# Reading a minibinder's interface with a DUF3467 protein

The surface this binder covers is made of a short helix, stretches of strand and neighboring loops. It belongs to a DUF3467 domain-containing protein from unclassified Candidatus Bathyarchaeota, and the sequence shown may be a single domain of that protein.

Target: MAFKMGRAKMKVEKSPDFKRIYVTGAYGVHNPYDFRLGFYRDDMEFDEEVMMGRAPPTVRREIVIEIVLPPSAAKILAEQLSRAVKDYEAKYGKIPLPPTPERRTPEGMFA

Starting binder, 86 residues: MSPEEEKELLKELKKIVRRLIRIIEKFLARQPRDENAVRNGKMILRALKKALKSGDAEAVAGLVKAAKYLVPFLRQIHPEKMAGLQ

This is the structural model for those sequences.
């Protein structure tokens, strides 16, 4: 399949090491040169103390991949994702969100 | 609580434990790729079976206290059924 991209054709294929990864959240950091997007999975860890009712499970956050983008690619991704979410909500209803702690974002970081 | 009420409560708790065992065994039989979920499933399954066989009131009481943490795990391994409850 070819996409028109100015005057050049585009050939699309998957990398030999292509992976599909399930994540539960993301965070980002930026500097003048790039954006770094980390994606993580939160899991509970059960052990004997938890099953005996003596302790809560530990929440383990595993960062599974970090993606680095130039600023223009990050801007395009943000716009595309925003449109996709609006499209999703138009078709399937509003996505519920937890209460926003909007004032708790470290400098140069976003989540 | 009378001895008869206590016996009936234990009977009901054992029914719940057997159902949880079956749910987790079904999950593990699918050979899922989520290694953390598999590890948790095996740990939980072992604890449930131990409590059911021992009949130990302390073991059963511990499971009751742990119940609030088991619900999120069950939703993780059966998202289709939990989605219908929203």
């Amino acid at each position: 399949m070819a996409f028109k991209m100015g005057r050049a054709k585009m050939k699309v294929e998957k990398s030999p090491d292509f992976k599909r990864i399930y994540v539960t959240g993301a965070y980002g950091v930026h500097n003048p040169y790039d954006f770094r997007l980390g994606f993580y999975r939160d899991d509970m860890e059960f052990d004997e103390e938890v099953m005996m009712g003596r302790a809560p499970p530990t929440v383990r956050r595993e960062i599974v991949i970090e993606i680095v983008l130039p600023p223009s690619a990050a801007k395009i991704l943000a716009e595309q994702l925003s449109r996709a979410v609006k499209d999703y909500e138009a078709k399937y209803g509003k996505i519920p969100l937890p209460p926003t702690p909007e004032r708790r974002t470290p400098e140069g970081m976003f989540a | 609580m009378s001895p008869e009420e206590e016996k009936e409560l234990l009977k009901e708790l054992k029914k719940i434990v057997r159902r949880l065992i079956r749910i987790i065994e079904k999950f593990l039989a699918r050979q899922p790729r989520d290694e953390n979920a598999v590890r948790n499933g095996k740990m939980i399954l072992r604890a449930l079976k131990k409590a059911l066989k021992s009949g130990d009131a302390e073991a059963v009481a511990g499971l009751v206290k742990a119940a609030k943490y088991l619900v999120p795990f069950l939703r993780q391994i059966h998202p289709e059924k939990m989605a219908g409850l929203q």

Nothing here was tested in the lab: all structures and all effects on binding are computed. Each variant is made from, and compared with, the baseline, meaning the best design so far. The first baseline is the starting binder, which has no reliable placement on the target, so its contacts are unknown.

## 1. A66->K, L70->R

Q: These mutations put positive charges at two nonpolar positions in binder helix 3. Which way does predicted affinity move?

A: Downward. The variant has no reliable placement either, so contacts cannot explain the drop. The baseline stays.

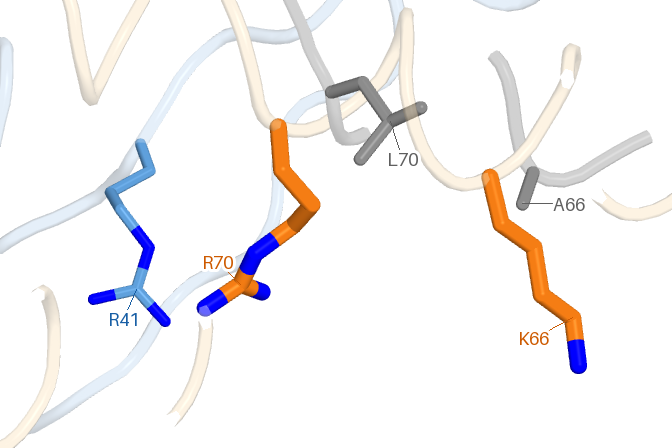
Binder L70->R and A66->K near target R41, with the old binder overlaid on the new pose; old side chains are gray, new ones orange and target residues blue. The close-ups each come from a single predicted structure, whose polar contacts are dashed; the discussion ignores those that don't recur across predictions.

## 2. M43->A, I44->V, G62->D, L70->Q

Q: Two hydrophobic side chains shrink in binder helix 2, while helix 3 gains an acid and an amide. What is the expected affinity change?

A: A decrease, so the mutations are dropped. Lost hydrophobic surface could be responsible, but the pose remains too uncertain to tell.

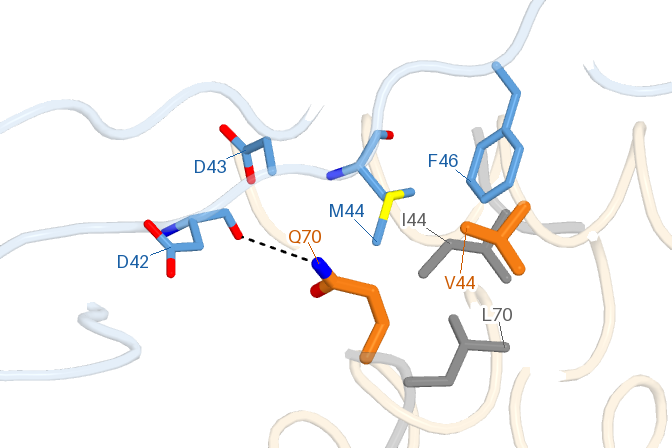
Binder L70->Q and I44->V with target D42, D43, M44 and F46, the old binder overlaid on the new pose.

## 3. A66->G, Y69->R, L70->V, F73->M

Q: Binder helix 3 loses two aromatic rings, and two other residues get smaller. Is this predicted to enhance binding?

A: No, predicted binding is about the same, and the baseline stays. With neither design reliably docked, this says little about what these positions tolerate.

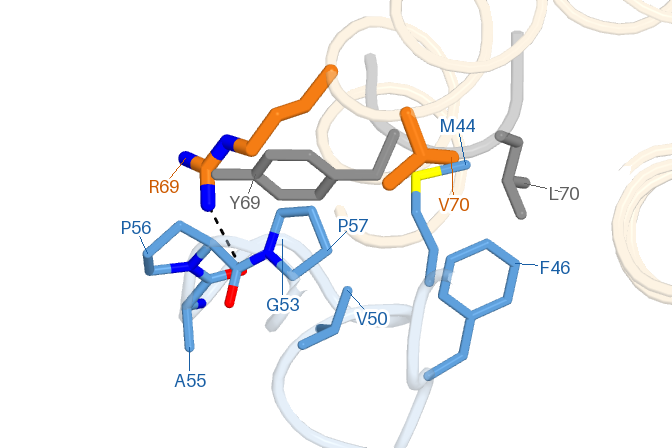
Binder Y69->R and L70->V with target M44, F46, V50, P56 and P57.

## 4. G62->Y, L63->K, A66->S, Q76->Y

Q: With two tyrosines, a lysine and a serine added to helix 3, is the binder modelled to bind more or less avidly?

A: Less avidly, it seems. No trustworthy interface emerges to show why, and nothing is kept.

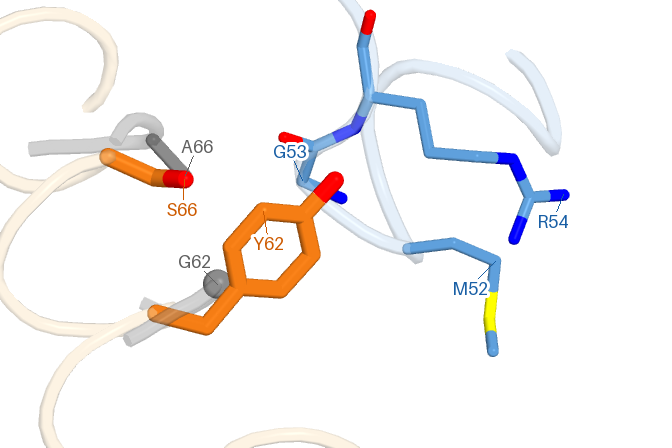
Binder G62->Y and A66->S with target M52, G53 and R54, the old binder overlaid on the new pose.

## 5. E58->A, Y69->T, F73->L, Q76->T

Q: Four side chains in binder helix 3 become smaller, two of them losing rings. Where does predicted affinity go?

A: Downward, and the baseline holds. Docking is still uncertain, and no single mutation can be blamed.

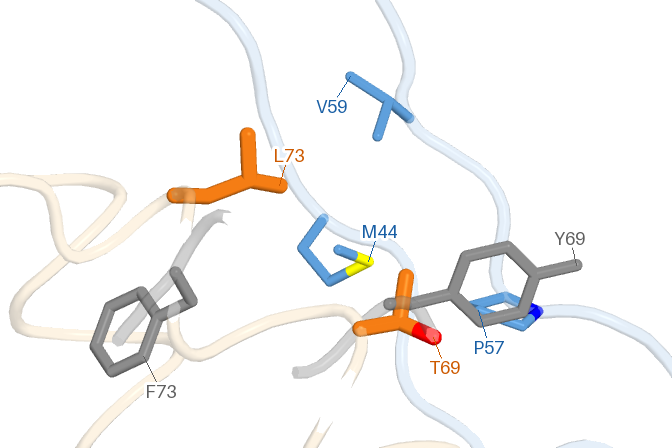
Binder Y69->T and F73->L with target M44, P57 and V59, the old binder overlaid on the new pose.

## 6. N36->Q, N40->Y, Y69->L, F73->Y

Q: Two asparagines in binder helix 2 give way to larger residues, and both aromatics in helix 3 change. What affinity change is expected?

A: A decrease, with no dependable contacts to account for it. The variant is set aside.

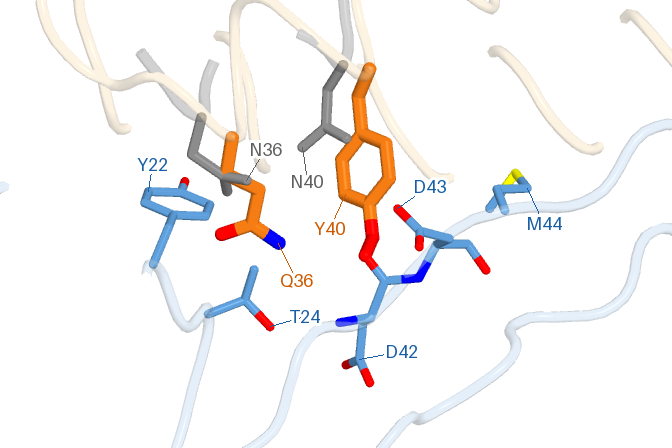
Binder N40->Y and N36->Q with target Y22, T24, D42, D43 and M44, the old binder overlaid on the new pose.

## 7. A47->V, L70->I

Q: Binder helices 2 and 3 each receive a beta-branched residue. Does this enhance predicted binding?

A: No, it reduces it, so the baseline stays. Valine and isoleucine favor helices less than alanine and leucine do, which may contribute, though the pose is again unresolved.

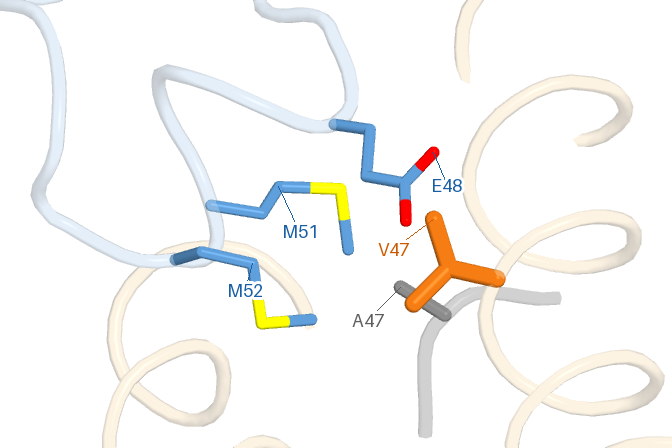
Binder A47->V with target E48, M51 and M52.

## 8. L9->Y, E80->D

Q: Binder helix 1 gains an aromatic ring, and an acidic side chain in the loop after helix 3 shortens. Is binding predicted to be more or less avid?

A: Far more avid, it seems, and this variant becomes the baseline. It now has a credible pose, yet neither Y9 nor D80 touches the target consistently. The contacts do not explain the gain; an indirect effect on the binder's shape is one possibility.

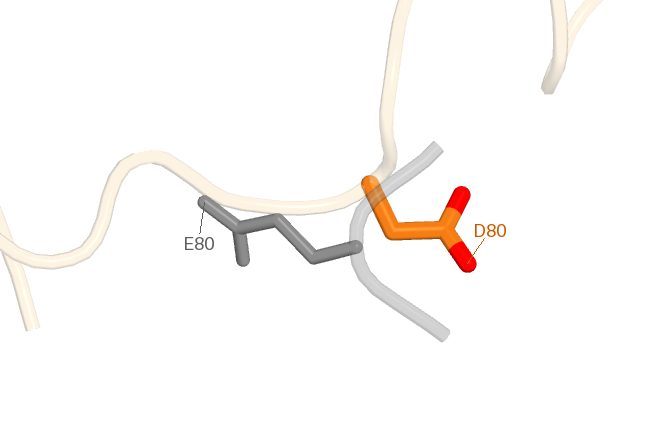
Binder E80->D, the old binder overlaid on the new pose, with no target residue near enough to draw.

## 9. G62->T, A66->T, Y69->F, H78->N

Q: In binder helix 3, G62 grazes target V50 through G53, A66 rests against target F46, V50 and M51, and Y69 lies on target M44, P56 and P57. Binder H78, in the following loop, meets target Y22. Which way do these mutations move predicted affinity?

A: Sharply downward, and the reliable pose is lost. Threonine may crowd the hydrophobic patch around position 66, or the Y69 hydroxyl or H78 ring may matter. These causes cannot be separated, and the baseline stays.

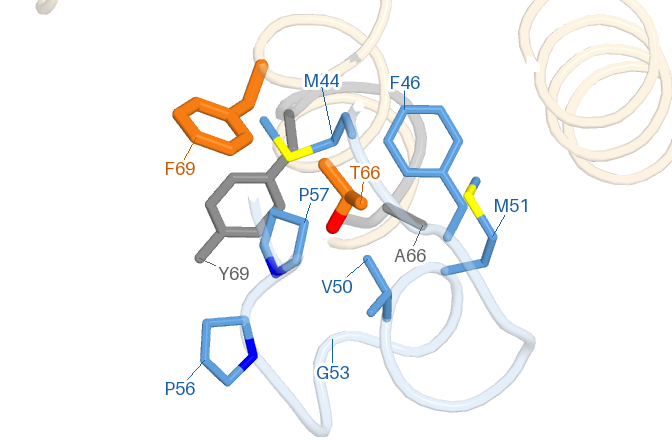
Binder A66->T and Y69->F with target M44, F46, V50, M51, G53, P56 and P57.

## 10. E4->A, A47->L, K68->Q, P72->A

Q: Binder A47, in helix 2, brushes target M51. Binder E4 in helix 1, and K68 and P72 in helix 3, make no lasting target contact. What is the expected affinity change?

A: An increase, and all four mutations enter the baseline. L47 still only brushes target M51, while binder M43 loses its contact with that residue, so contacts offer no clear explanation. Removing a proline may steady helix 3, but that mutation is not tested alone.

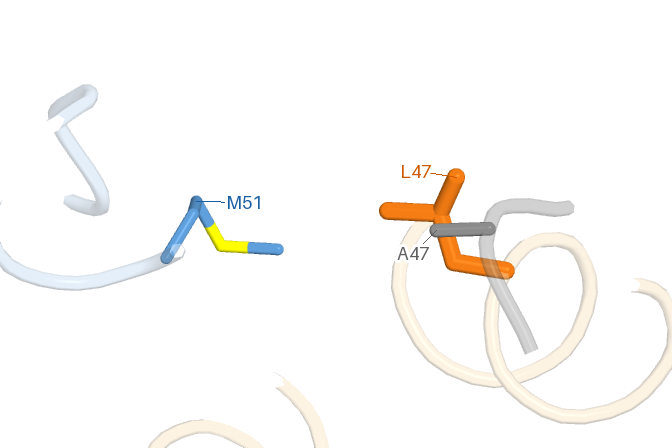
Binder A47->L beside target M51.

## 11. Y9->L, Q31->K, L47->E, L63->V

Q: Binder Y9 and loop residue Q31 have no consistent target contact, while L47 and helix 3's L63 each graze target M51. Is this variant predicted to enhance binding?

A: No, predicted binding is essentially unaltered, and the baseline stays. Binder E47 and M43 now lean on target M51, and V63 still grazes it. Y9 appears dispensable in this background, despite arriving with the earlier large gain.

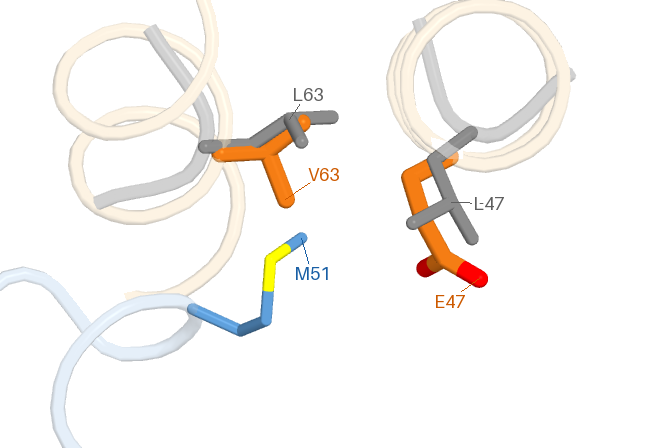
Binder L47->E and L63->V beside target M51.

## 12. L47->E, L63->V

Q: With only these two light contacts to target M51 mutated, is the binder modelled to bind more or less avidly?

A: Apparently neither, so the baseline stays. Binder E47 and M43 again settle against target M51, with V63 just reaching it. Glutamate's methylene groups may stand in for leucine while its charge points toward water.

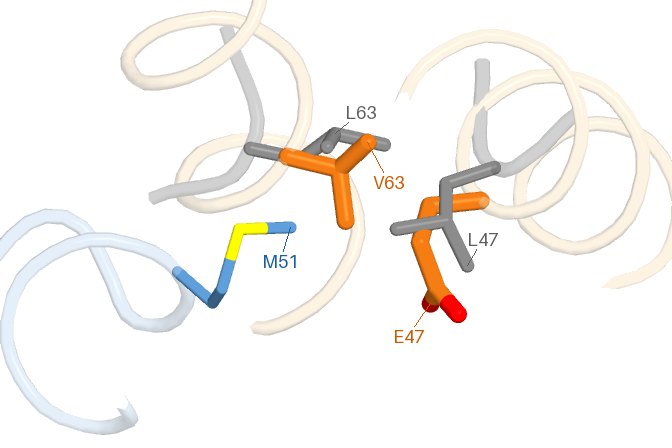
Binder L47->E and L63->V around target M51.

## 13. Q31->K, D80->E

Q: Both positions are in binder loops. Q31 has no lasting target contact, while D80 in the current baseline rests on target P96. Where does predicted affinity move?

A: Nowhere; it stays about level, and the mutations are not kept. E80 also rests on target P96, suggesting that either acid fits. Both mutations from variant 8 have now been separately reversed without evident cost, leaving that gain unexplained.

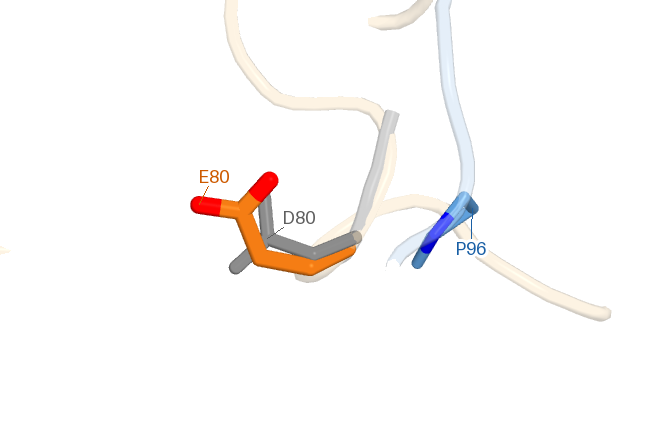
Binder D80->E beside target P96.

## 14. E58->D, F73->L

Q: In binder helix 3, E58 makes no regular target contact, and F73 sits against target D42, M44 and V59. What affinity change is expected?

A: None to speak of, and the baseline stays. L73 keeps target M44 and V59 but loses D42. Binder Y69 and L70 pick up contact with target M44, and binder Q76 with target P98. Leucine plus this repacking probably supplies enough nonpolar surface.

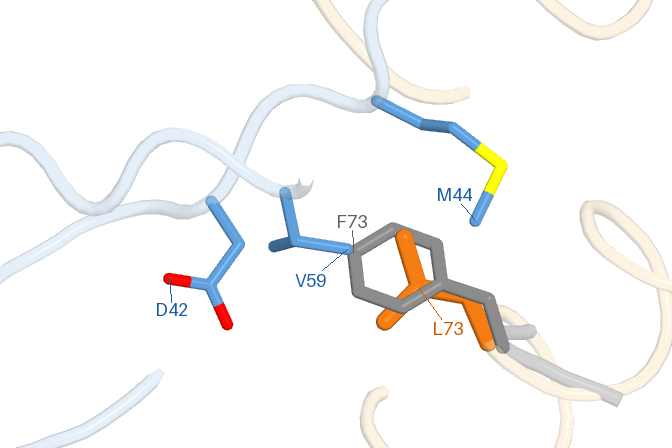
Binder F73->L with target D42, M44 and V59.

## 15. N36->P, L47->A, A57->V, Q76->E

Q: Binder N36, in helix 2, hydrogen-bonds to the backbone of target D42 and touches target D43. Binder L47 grazes target M51, Q76 grazes target P98 and P99, and A57 in helix 3 has no stable contact. Does the variant enhance predicted binding?

A: No, it greatly reduces it, and is discarded. P36 lies against target R41 and D43, but the hydrogen bond is gone. A47 still grazes target M51, and E76 reaches only target P98. At target Y22, binder P32 and E35 make contact while binder R33 lets go. Proline cannot donate a hydrogen bond, making it the likeliest culprit, though the other mutations may contribute.

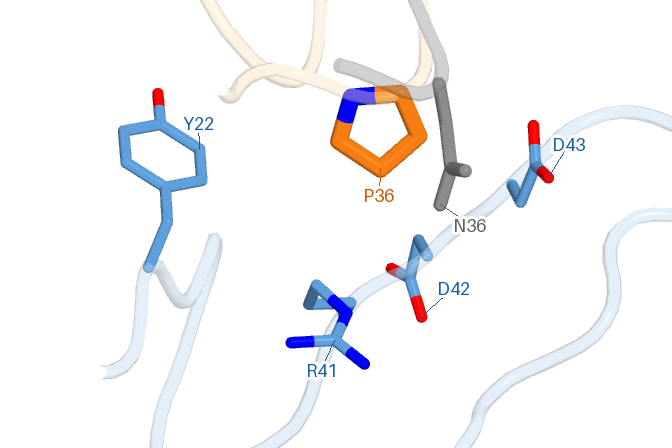
Binder N36->P with target Y22, R41, D42 and D43.

## 16. I44->T, R75->K

Q: Binder I44, in helix 2, nestles against target F46 and M51, while R75 in helix 3 skims target P98 and P99. Is the variant expected to bind more or less avidly?

A: Less avidly, it seems, so the baseline stays. T44 has no lasting target contact, and K75 skims only target P98. A new backbone hydrogen bond between binder L63 and target M51 does not compensate. The smaller, more polar threonine probably leaves the hydrophobic patch poorly covered, though R75->K could share the blame.

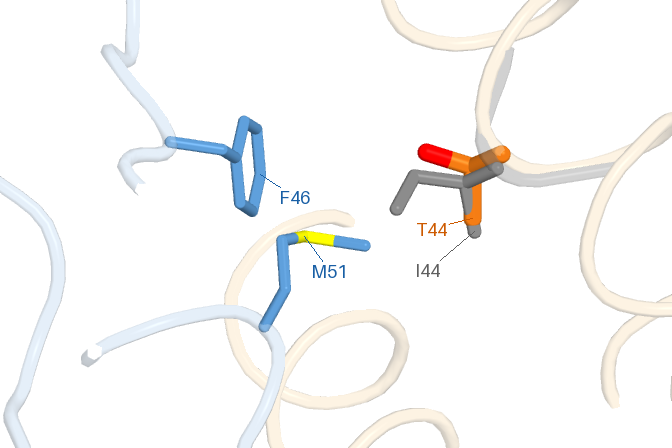
Binder I44->T with target F46 and M51.

## What this target wants from a binder

The best design is variant 10, which carries E4->A, L9->Y, A47->L, K68->Q, P72->A and E80->D. It is predicted to bind far better than the starting binder, with a confidently modelled interface.

Final binder: MSPAEEKEYLKELKKIVRRLIRIIEKFLARQPRDENAVRNGKMILRLLKKALKSGDAEAVAGLVKAAQYLVAFLRQIHPDKMAGLQ

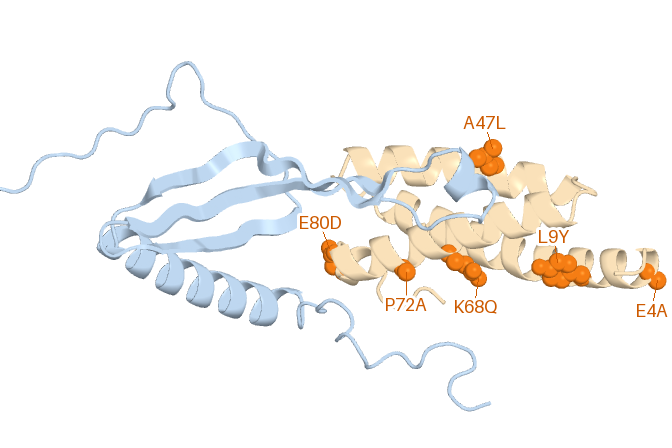
The final complex, with the target pale blue, the binder pale orange and side chains that differ from the start as orange spheres.

The predictions favor nonpolar cover for target F46, V50 and M51, supplied by binder M43, I44, a small A66 and L70. Beside this patch, binder K65 meets target G53, and the ring of Y69 lies on target P56 and P57. Binder position 73 suits a sizeable hydrophobe, phenylalanine or leucine, against target M44 and V59.

Along target D42 to M44, the predictions favor polar partners. Binder N36 hydrogen-bonds to the target D42 backbone, N40 hydrogen-bonds to target D43 and the M44 backbone, and R39 forms a salt bridge with target D43. Loops complete the interface: binder R33, D34 and H78 meet target Y22, binder P79 covers target P96 to P98, and either acid at binder position 80 rests on target P96.

Binder positions 9, 31, 47, 58 and 63 appear to tolerate some change. The predictions argue against proline at binder position 36, a small polar residue at 44, and the combination G62->T, A66->T, Y69->F and H78->N. Each warning comes from a variant with several mutations, so blame on any one remains an inference.